Client: The target is a lipoprotein from Tenacibaculum.

Target sequence: MKKFIYILLVLLIASCANRPSMNKEISIEEALFEAANSEDNENTILKEKLTRYFDLLKLKVNHPDFETDLVSQLQKLSQNKIIEIKNLEASSLENIKVSDSILVLSDSTEKIKITYDIINKDSVIKDSIYAYKTTTEITVDGYSMKSFEIKFDKE

Starting minibinder: NPFLPPAGGGSIFLYVDNDQIPRVIRRLRRIIRRLERQLARTRDPERRRRLRELIERLRRIRRQLEEIARRLQ

The predicted pose of the binder on its target:
Amino acid sequence: MKKFIYILLVLLIASCANRPSMNKEISIEEALFEAANSEDNENTILKEKLTRYFDLLKLKVNHPDFETDLVSQLQKLSQNKIIEIKNLEASSLENIKVSDSILVLSDSTEKIKITYDIINKDSVIKDSIYAYKTTTEITVDGYSMKSFEIKFDKE
Amino acid sequence: NPFLPPAGGGSIFLYVDNDQIPRVIRRLRRIIRRLERQLARTRDPERRRRLRELIERLRRIRRQLEEIARRLQ
């Protein structure tokens, strides 16, 4: 008696816990969303790229023997010239805020102000930079997607 | 339209940072491998055909993304 009741309960629980019996193939769109899915919003991406830019600047100061590779990476993140920051070695970048105010320069390019604090041992300097977001529409196997790049400049 | 998708055939569905394209490629390789394993376990001829078509199309997309990633270097 108890064994049949237990077996029935296990079958009921397994049925409720099982996924639907439908073994549908995922769609191409579902596969592409899974591949491209980012947990990061745009503001988080901007903050991470600015932090990377700052870290690369610090590395360039500290490791002149790696300058060619570091300059190449910095140029890819720079709209015009690589930005110069004084007293960089002992500083950290904190309190990064992406402005809600976006300047549309063209159909493909936006200019976004970012503010932050440069913190040294004895000082806090408030500073700002502009992120230039350039968007390109690309077609991949009949699907349209947008890709963007971020480049920094003081102006 | 054997050479071009229909006008408006694809919708804009991805908004991707250029630096993330290599990550998209890696995830797409994983999805393709998962579907290849599913195909190996699938016996129904019509489901096998749909899986092969999906896999082939995802492989084309992966190759196109790989080309784009090379050009952005």
């Amino acid at each position: 008696m108890k064994k049949f009741i237990y077996i029935l309960l296990v079958l009921l629980i397994a049925s409720c816990a099982n996924r639907p019996s439908m073994n549908k193939e995922i769609s191409i769109e579902e596969a592409l969303f899974e591949a491209a899915n980012s947990e990061d919003n745009e503001n988080t991406i901007l903050k991470e790229k600015l932090t990377r830019y700052f870290d690369l600047l610090k590395l360039k100061v500290n490791h002149p023997d790696f300058e060619t590779d570091l300059v190449s990476q910095l140029q890819k993140l720079s709209q015009n010239k690589i930005i110069e920051i004084k007293n960089l070695e002992a500083s950290s970048l904190e309190n990064i805020k992406v402005s809600d105010s976006i300047l549309v320069l063209s159909d493909s390019t936006e200019k976004i102000k970012i503010t932050y604090d440069i913190i040294n041992k004895d000082s806090v300097i408030k500073d700002s930079i502009y992120a230039y977001k350039t968007t390109t529409e690309i077609t991949v196997d009949g699907y349209s997607m947008k890709s963007f790049e971020i480049k920094f400049d003081k102006e | 339209n054997p050479f071009l998708p229909p006008a408006g055939g694809g919708s804009i569905f991805l908004y991707v940072d250029n630096d993330q394209i290599p990550r998209v490629i890696r995830r797409l390789r994983r999805i393709i491998r998962r579907l290849e394993r599913q195909l190996a376990r699938t016996r129904d001829p019509e489901r096998r055909r749909r899986l092969r078509e999906l896999i082939e199309r995802l492989r084309r997309i992966r190759r196109q993304l790989e080309e784009i990633a090379r050009r952005l270097q």

Consultant: All structures and binding effects discussed here are computed predictions, not laboratory measurements.

Client: What is expected from leucine in place of the binder's Tyr15 and isoleucine in place of Val16?

Consultant: Binding likely improves. On the binder's strand, Leu15 gives up a hydrogen bond to target Lys133 but adds packing against target Ser147. Ile16 keeps its backbone bonds and reaches target Ala36. A snugger strand may explain the gain, though neither mutation is isolated. Both carry forward.

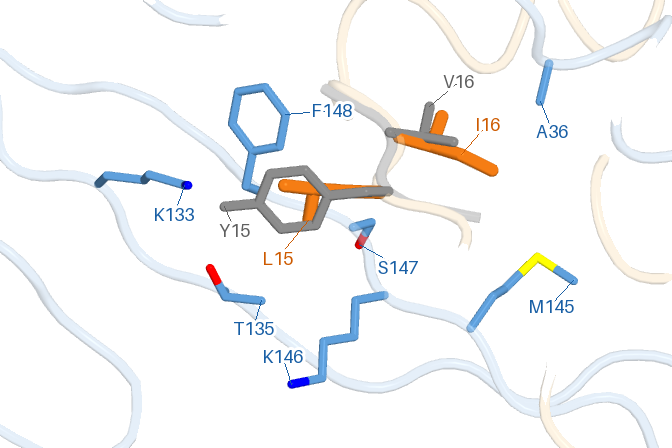
Leucine and isoleucine in place of Tyr15 and Val16, with old side chains gray, new ones orange and target residues, including Ala36 and Ser147, blue. Only one of the repeated predictions is pictured each time, with dashes for its possible hydrogen bonds; a bond that most other predictions lack is treated as absent in the text.

Client: Do proline in place of Asp17 and asparagine in place of Arg27 help or hurt?

Consultant: Neither, by prediction, so they are not kept. Pro17 loses the strand's salt bridge to target Lys49 but still touches target Phe148. In the first helix, Asn27 hydrogen-bonds to the target backbone at Ala35 instead of Asn37.

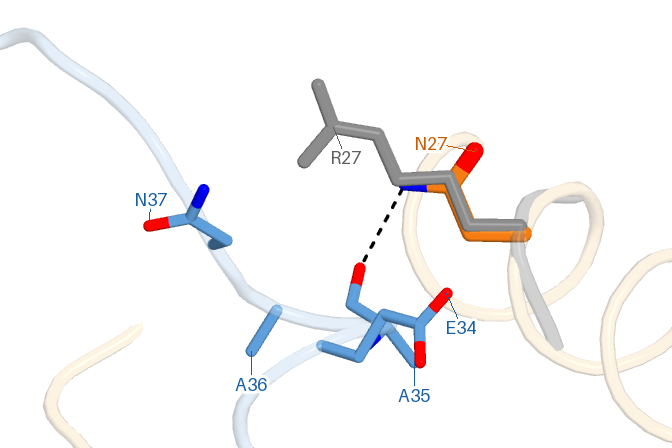
Asparagine in place of Arg27, near target Ala35 and Asn37.

Client: Does asparagine in place of both Pro2 and Phe13 reduce the binder's hold?

Consultant: No, the predicted hold becomes firmer. Neither loop position had a steady target contact beforehand, and now Asn13 merely grazes target Phe33, so contacts don't explain the gain. Both mutations join the best design so far.

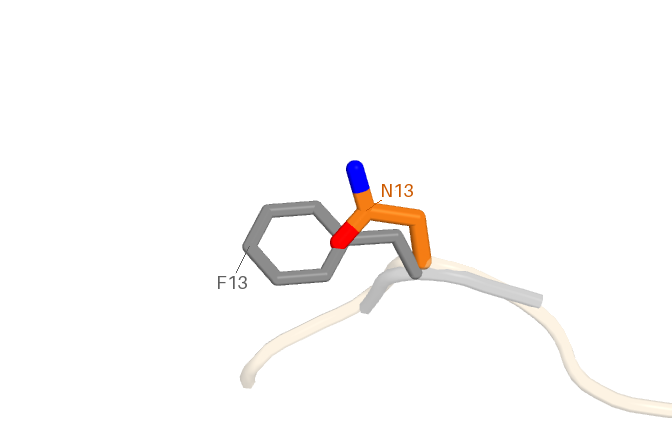
Asparagine in place of Phe13, with no target residue close enough to draw.

Client: What is the outlook for tryptophan in place of Arg27 and asparagine in place of Arg60?

Consultant: Binding is likely much impaired. Trp27 rests against target Glu34 and Ala35 but drops the hydrogen bond to target Asn37. In the second helix, Asn60 loses the salt bridge to target Asp141. Either the added bulk or the missing charge pair could be responsible.

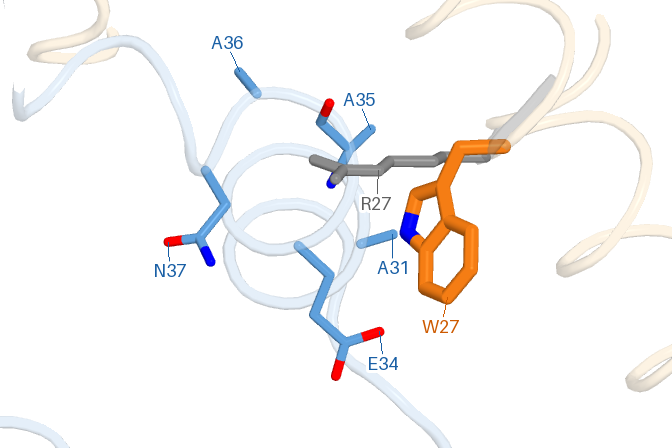
Tryptophan in place of Arg27, near target Glu34, Ala35 and Asn37.

Client: Do glutamate in place of Arg47 and phenylalanine in place of Ile61 help or hurt?

Consultant: They hurt predicted binding badly. Both lie in the second helix. Glu47 loses a hydrogen bond to target Asn23 and a salt bridge to target Glu25. Phe61 exchanges target Ile28 for Met145, and its ring may fit poorly in that largely nonpolar patch.

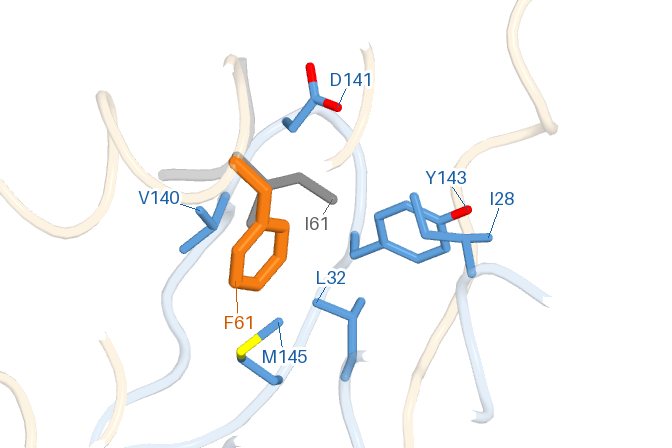
Phenylalanine in place of Ile61, among target Ile28, Leu32, Val140 and Met145.

Client: Do glutamate in place of Leu15 and lysine in place of Arg27 loosen the hold?

Consultant: No, the modelled hold is about the same, and neither is adopted. Glu15 gains a salt bridge to target Lys133, perhaps offset by reduced packing and the like charge of target Glu42. Lys27 still touches target Ala35, without the bond to Asn37.

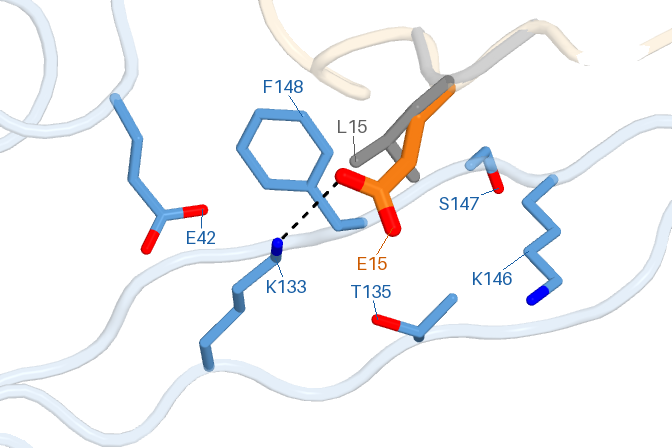
Glutamate in place of Leu15, near target Glu42, Lys133 and Phe148.

Client: How should a variant with glutamate in place of both Asn18 and Arg27 fare?

Consultant: Likely worse than the best design so far. At the start of the first helix, Glu18 loses the hydrogen bond to target Ser147 and sits near target Glu149, which may repel it. Glu27 loses the bond to target Asn37.

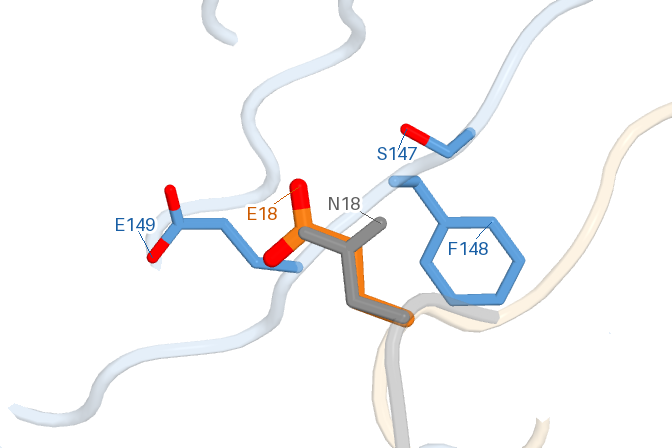
Glutamate in place of Asn18, beside target Ser147, Phe148 and Glu149.

Client: Do phenylalanine in place of Arg47 and methionine in place of Leu65 help or hurt?

Consultant: Neither, in the predictions, so the design stays unchanged. Phe47 lies along target Asn23, Lys24 and Glu25, packing that may make up for arginine's lost polar bonds. Further along the second helix, Met65 touches target Val140 as leucine does.

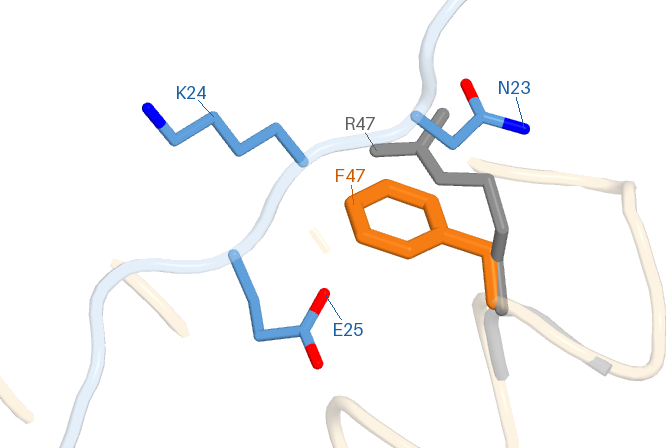
Phenylalanine in place of Arg47, beside target Asn23, Lys24 and Glu25.

Client: Do methionine in place of Ile31 and serine in place of Arg47 weaken the hold?

Consultant: Yes, the computed hold is reduced. Met31 keeps the first helix's contacts with target Ala31, Glu34 and Ala35, while Ser47 scarcely reaches target Glu25. Serine offers neither arginine's bonds nor phenylalanine's packing, but methionine's flexibility could also be the cost.

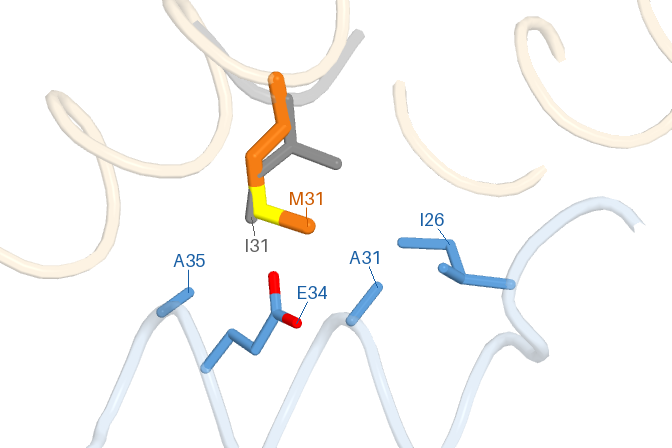
Methionine in place of Ile31, facing target Ala31, Glu34 and Ala35.

Client: What is expected from valine in place of Ile12 and serine in place of Gln64?

Consultant: Binding is likely impaired. In the loop before the strand, Val12 trades target Glu29 for Leu32. In the second helix, Ser64 still touches target Val140 but loses the hydrogen bond to the backbone of target Asp141. Shorter reach at either position may matter.

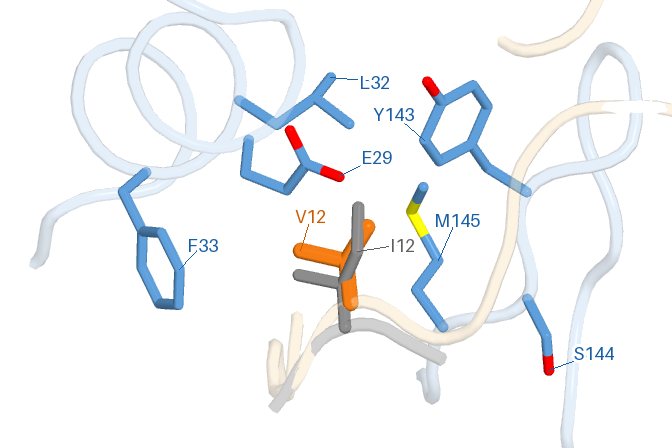
Valine in place of Ile12, near target Glu29, Leu32, Phe33 and Tyr143.

Client: Do asparagine in place of Gly10 and phenylalanine in place of Leu54 help or hurt?

Consultant: They are predicted to hurt. Asn10 keeps the loop's backbone bonds and adds contact with target Tyr143, while Phe54 adds target Ser27 to Ile26 and Ile28. However, binder Arg47 loses its contacts, so the larger ring may disturb the helix they share.

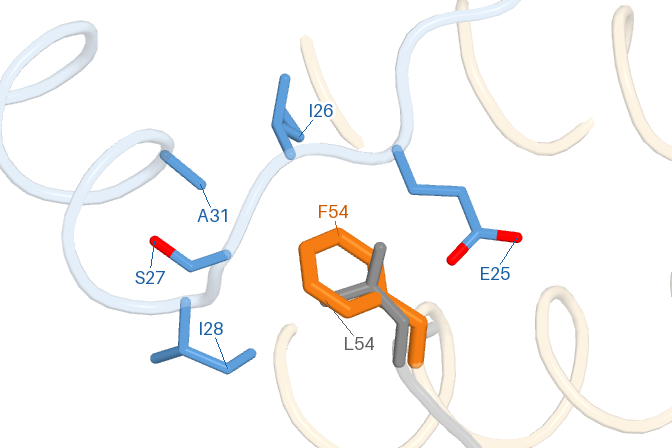
Phenylalanine in place of Leu54, beside target Ile26, Ser27 and Ile28.

Client: Do lysine in place of Leu28 and methionine in place of Leu54 reduce the hold?

Consultant: Yes, the predicted hold falls sharply, and the binder shifts position. Lys28, in the first helix, loses target Ala35, and Met54 loses target Ile26 and Ile28. The leucines plausibly seat both helices on nonpolar surface, where a charge would be unwelcome.

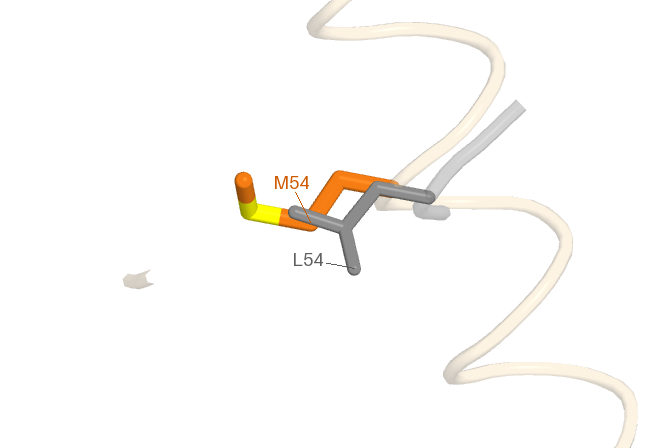
Methionine in place of Leu54, with the old binder overlaid on the new pose and no target residue close enough to draw.

Client: What is the outlook for alanine in place of Ile12 and phenylalanine in place of Leu51?

Consultant: Binding is likely weaker. Ala12 loses the packing against target Glu29, Phe33 and Tyr143, and the loop's backbone bonds to target Ser144 disappear. Phe51, in the second helix, still touches target Glu25. Alanine seems too small to anchor the loop.

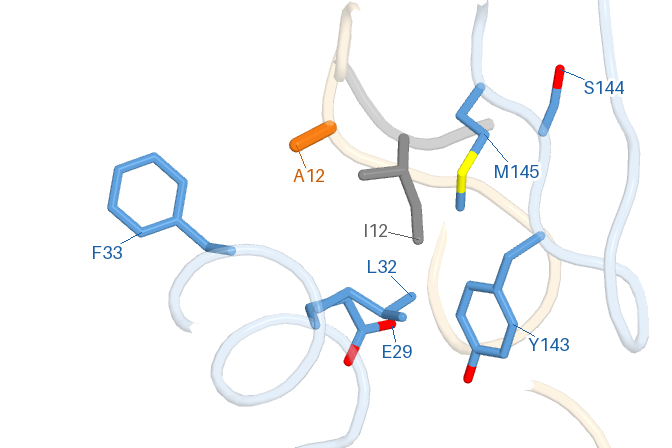
Alanine in place of Ile12, near target Phe33, Tyr143 and Ser144.

Client: Do leucine in place of Ile12 and glutamate in place of Leu14 help or hurt?

Consultant: They hurt modelled binding. Leu12 moves its packing to target Leu32 and Met145. On the strand, Glu14 loses target Leu32 and Phe33, along with the backbone bond to target Lys146. A carboxylate probably suits that hydrophobic surface poorly.

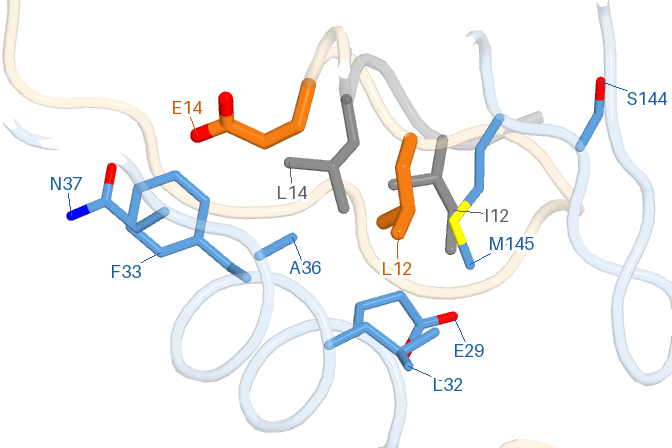
Leucine and glutamate in place of Ile12 and Leu14, near target Leu32, Phe33 and Ala36.

Client: Do methionine in place of Asn13 and glutamine in place of Ile68 loosen the hold?

Consultant: Yes, the expected hold is greatly reduced. Met13 gains contact with target Lys146, but binder Ile12 loses target Phe33 and Tyr143. Late in the second helix, Gln68 still meets target Ile138, though as a polar partner. The disturbed loop or that mismatch could be responsible.

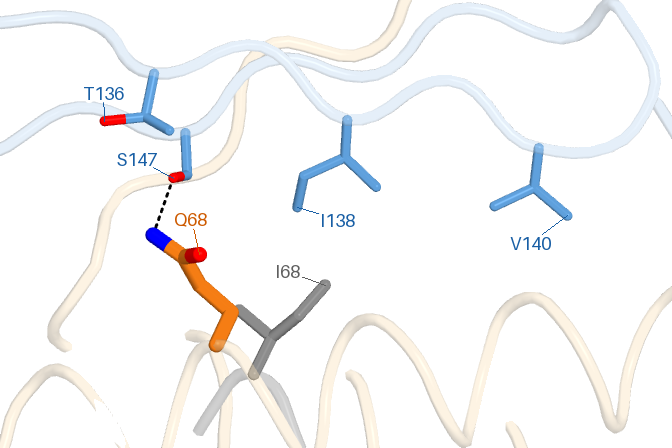
Glutamine in place of Ile68, near target Ile138 and Val140.

Client: How should leucine in place of Ile12 and glutamate in place of Arg47 fare?

Consultant: Likely comparable to the best design so far, which stands. Leu12 retains target Glu29, Tyr143 and Ser144, exchanging Phe33 for Leu32. Glu47 faces a like charge in target Glu25, yet the variant tolerates it. This suggests that Glu14 and Phe61, these mutations' earlier partners, account for those setbacks.

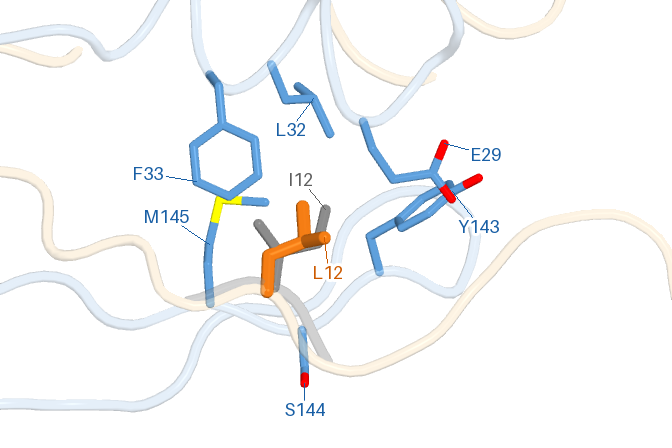
Leucine in place of Ile12, near target Glu29, Leu32 and Tyr143.

Client: Do histidine in place of Asn18 and asparagine in place of Arg27 help or hurt?

Consultant: They are expected to hurt. His18 keeps its bonds to target Ser147 and Phe148 and adds contact with target Glu149, while binder Ile16 loses target Ala36. Asn27 again bonds to target Ala35. Its earlier neutral showing casts suspicion on histidine's bulk.

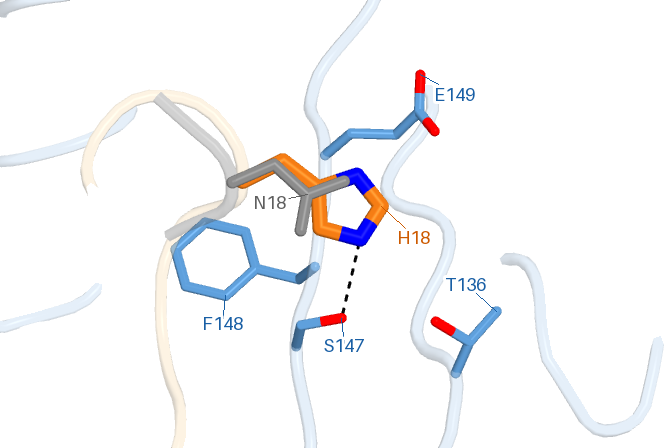
Histidine in place of Asn18, beside target Ser147, Phe148 and Glu149.

Client: Do proline in place of Asp17 and glutamine in place of Arg23 reduce the hold?

Consultant: Yes, the predicted hold weakens. Pro17 again forfeits the salt bridge to target Lys49, though it reaches target Ile45. In the first helix, Gln23 loses only glancing contacts with target Asn37 and Ser38. Since an earlier variant tolerates proline, the contacts give no clear explanation.

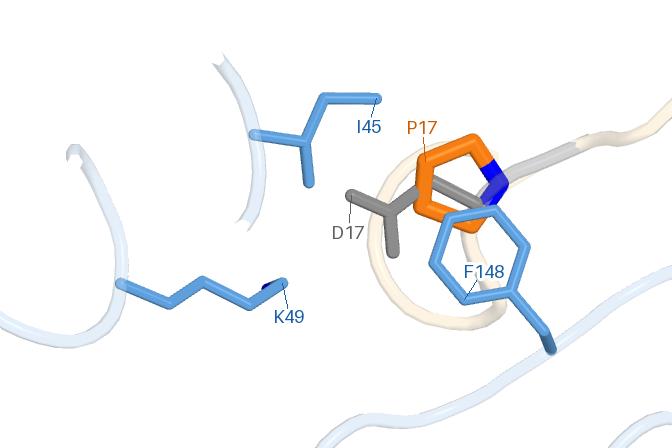
Proline in place of Asp17, near target Ile45, Lys49 and Phe148.

Client: What is expected from histidine in place of Asn18 and methionine in place of Ile61?

Consultant: Binding is likely impaired. His18 again keeps its bonds and touches target Glu149, and Met61 meets the same target residues as isoleucine. Contacts don't explain the decline, although both variants containing His18 fare worse.

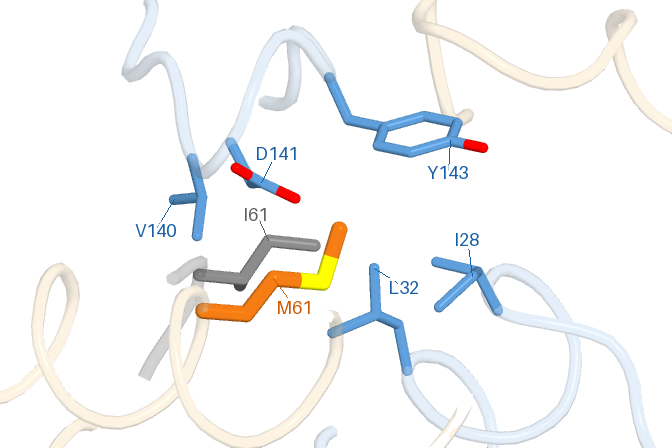
Methionine in place of Ile61, among target Ile28, Leu32, Val140 and Tyr143.

Client: Which design is best overall?

Consultant: The one with asparagine in place of Pro2 and Phe13, leucine in place of Tyr15 and isoleucine in place of Val16. Its predicted binding is far better than the starting design's, with a confidently modelled interface.

Final sequence: NNFLPPAGGGSINLLIDNDQIPRVIRRLRRIIRRLERQLARTRDPERRRRLRELIERLRRIRRQLEEIARRLQ

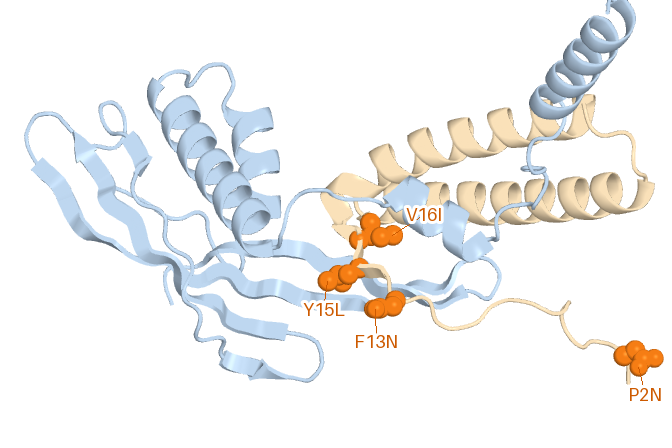
The final complex, with the target pale blue, the binder pale orange and side chains that differ from the start as orange spheres.

Client: What does this target want from a binder?

Consultant: The predictions favor a loop and strand that pair with the target backbone at Ser144, Lys146 and Phe148. On the binder, that goes with isoleucine or leucine at 12, aliphatic side chains at 14 and 16, and a compact, neutral asparagine at 18. Position 15 accepts leucine or glutamate.

They also favor aliphatic residues along the helices: Leu28 and Ile31 against target Ala35, Leu54 and Ile61 around target Ile28, and Ile68 against target Ile138. Binder Arg60 and Gln64 appear worth keeping for their bonds to target Asp141, whereas positions 27 and 47 tolerate some substitutions.

The predictions disfavor variants with charge at binder positions 14, 18 or 28, small residues at 12, aromatic rings at 18, 27, 54 or 61, methionine at 31, 54 or 61, or glutamine at 68. Because the mutations come in pairs, each single-position preference remains an inference.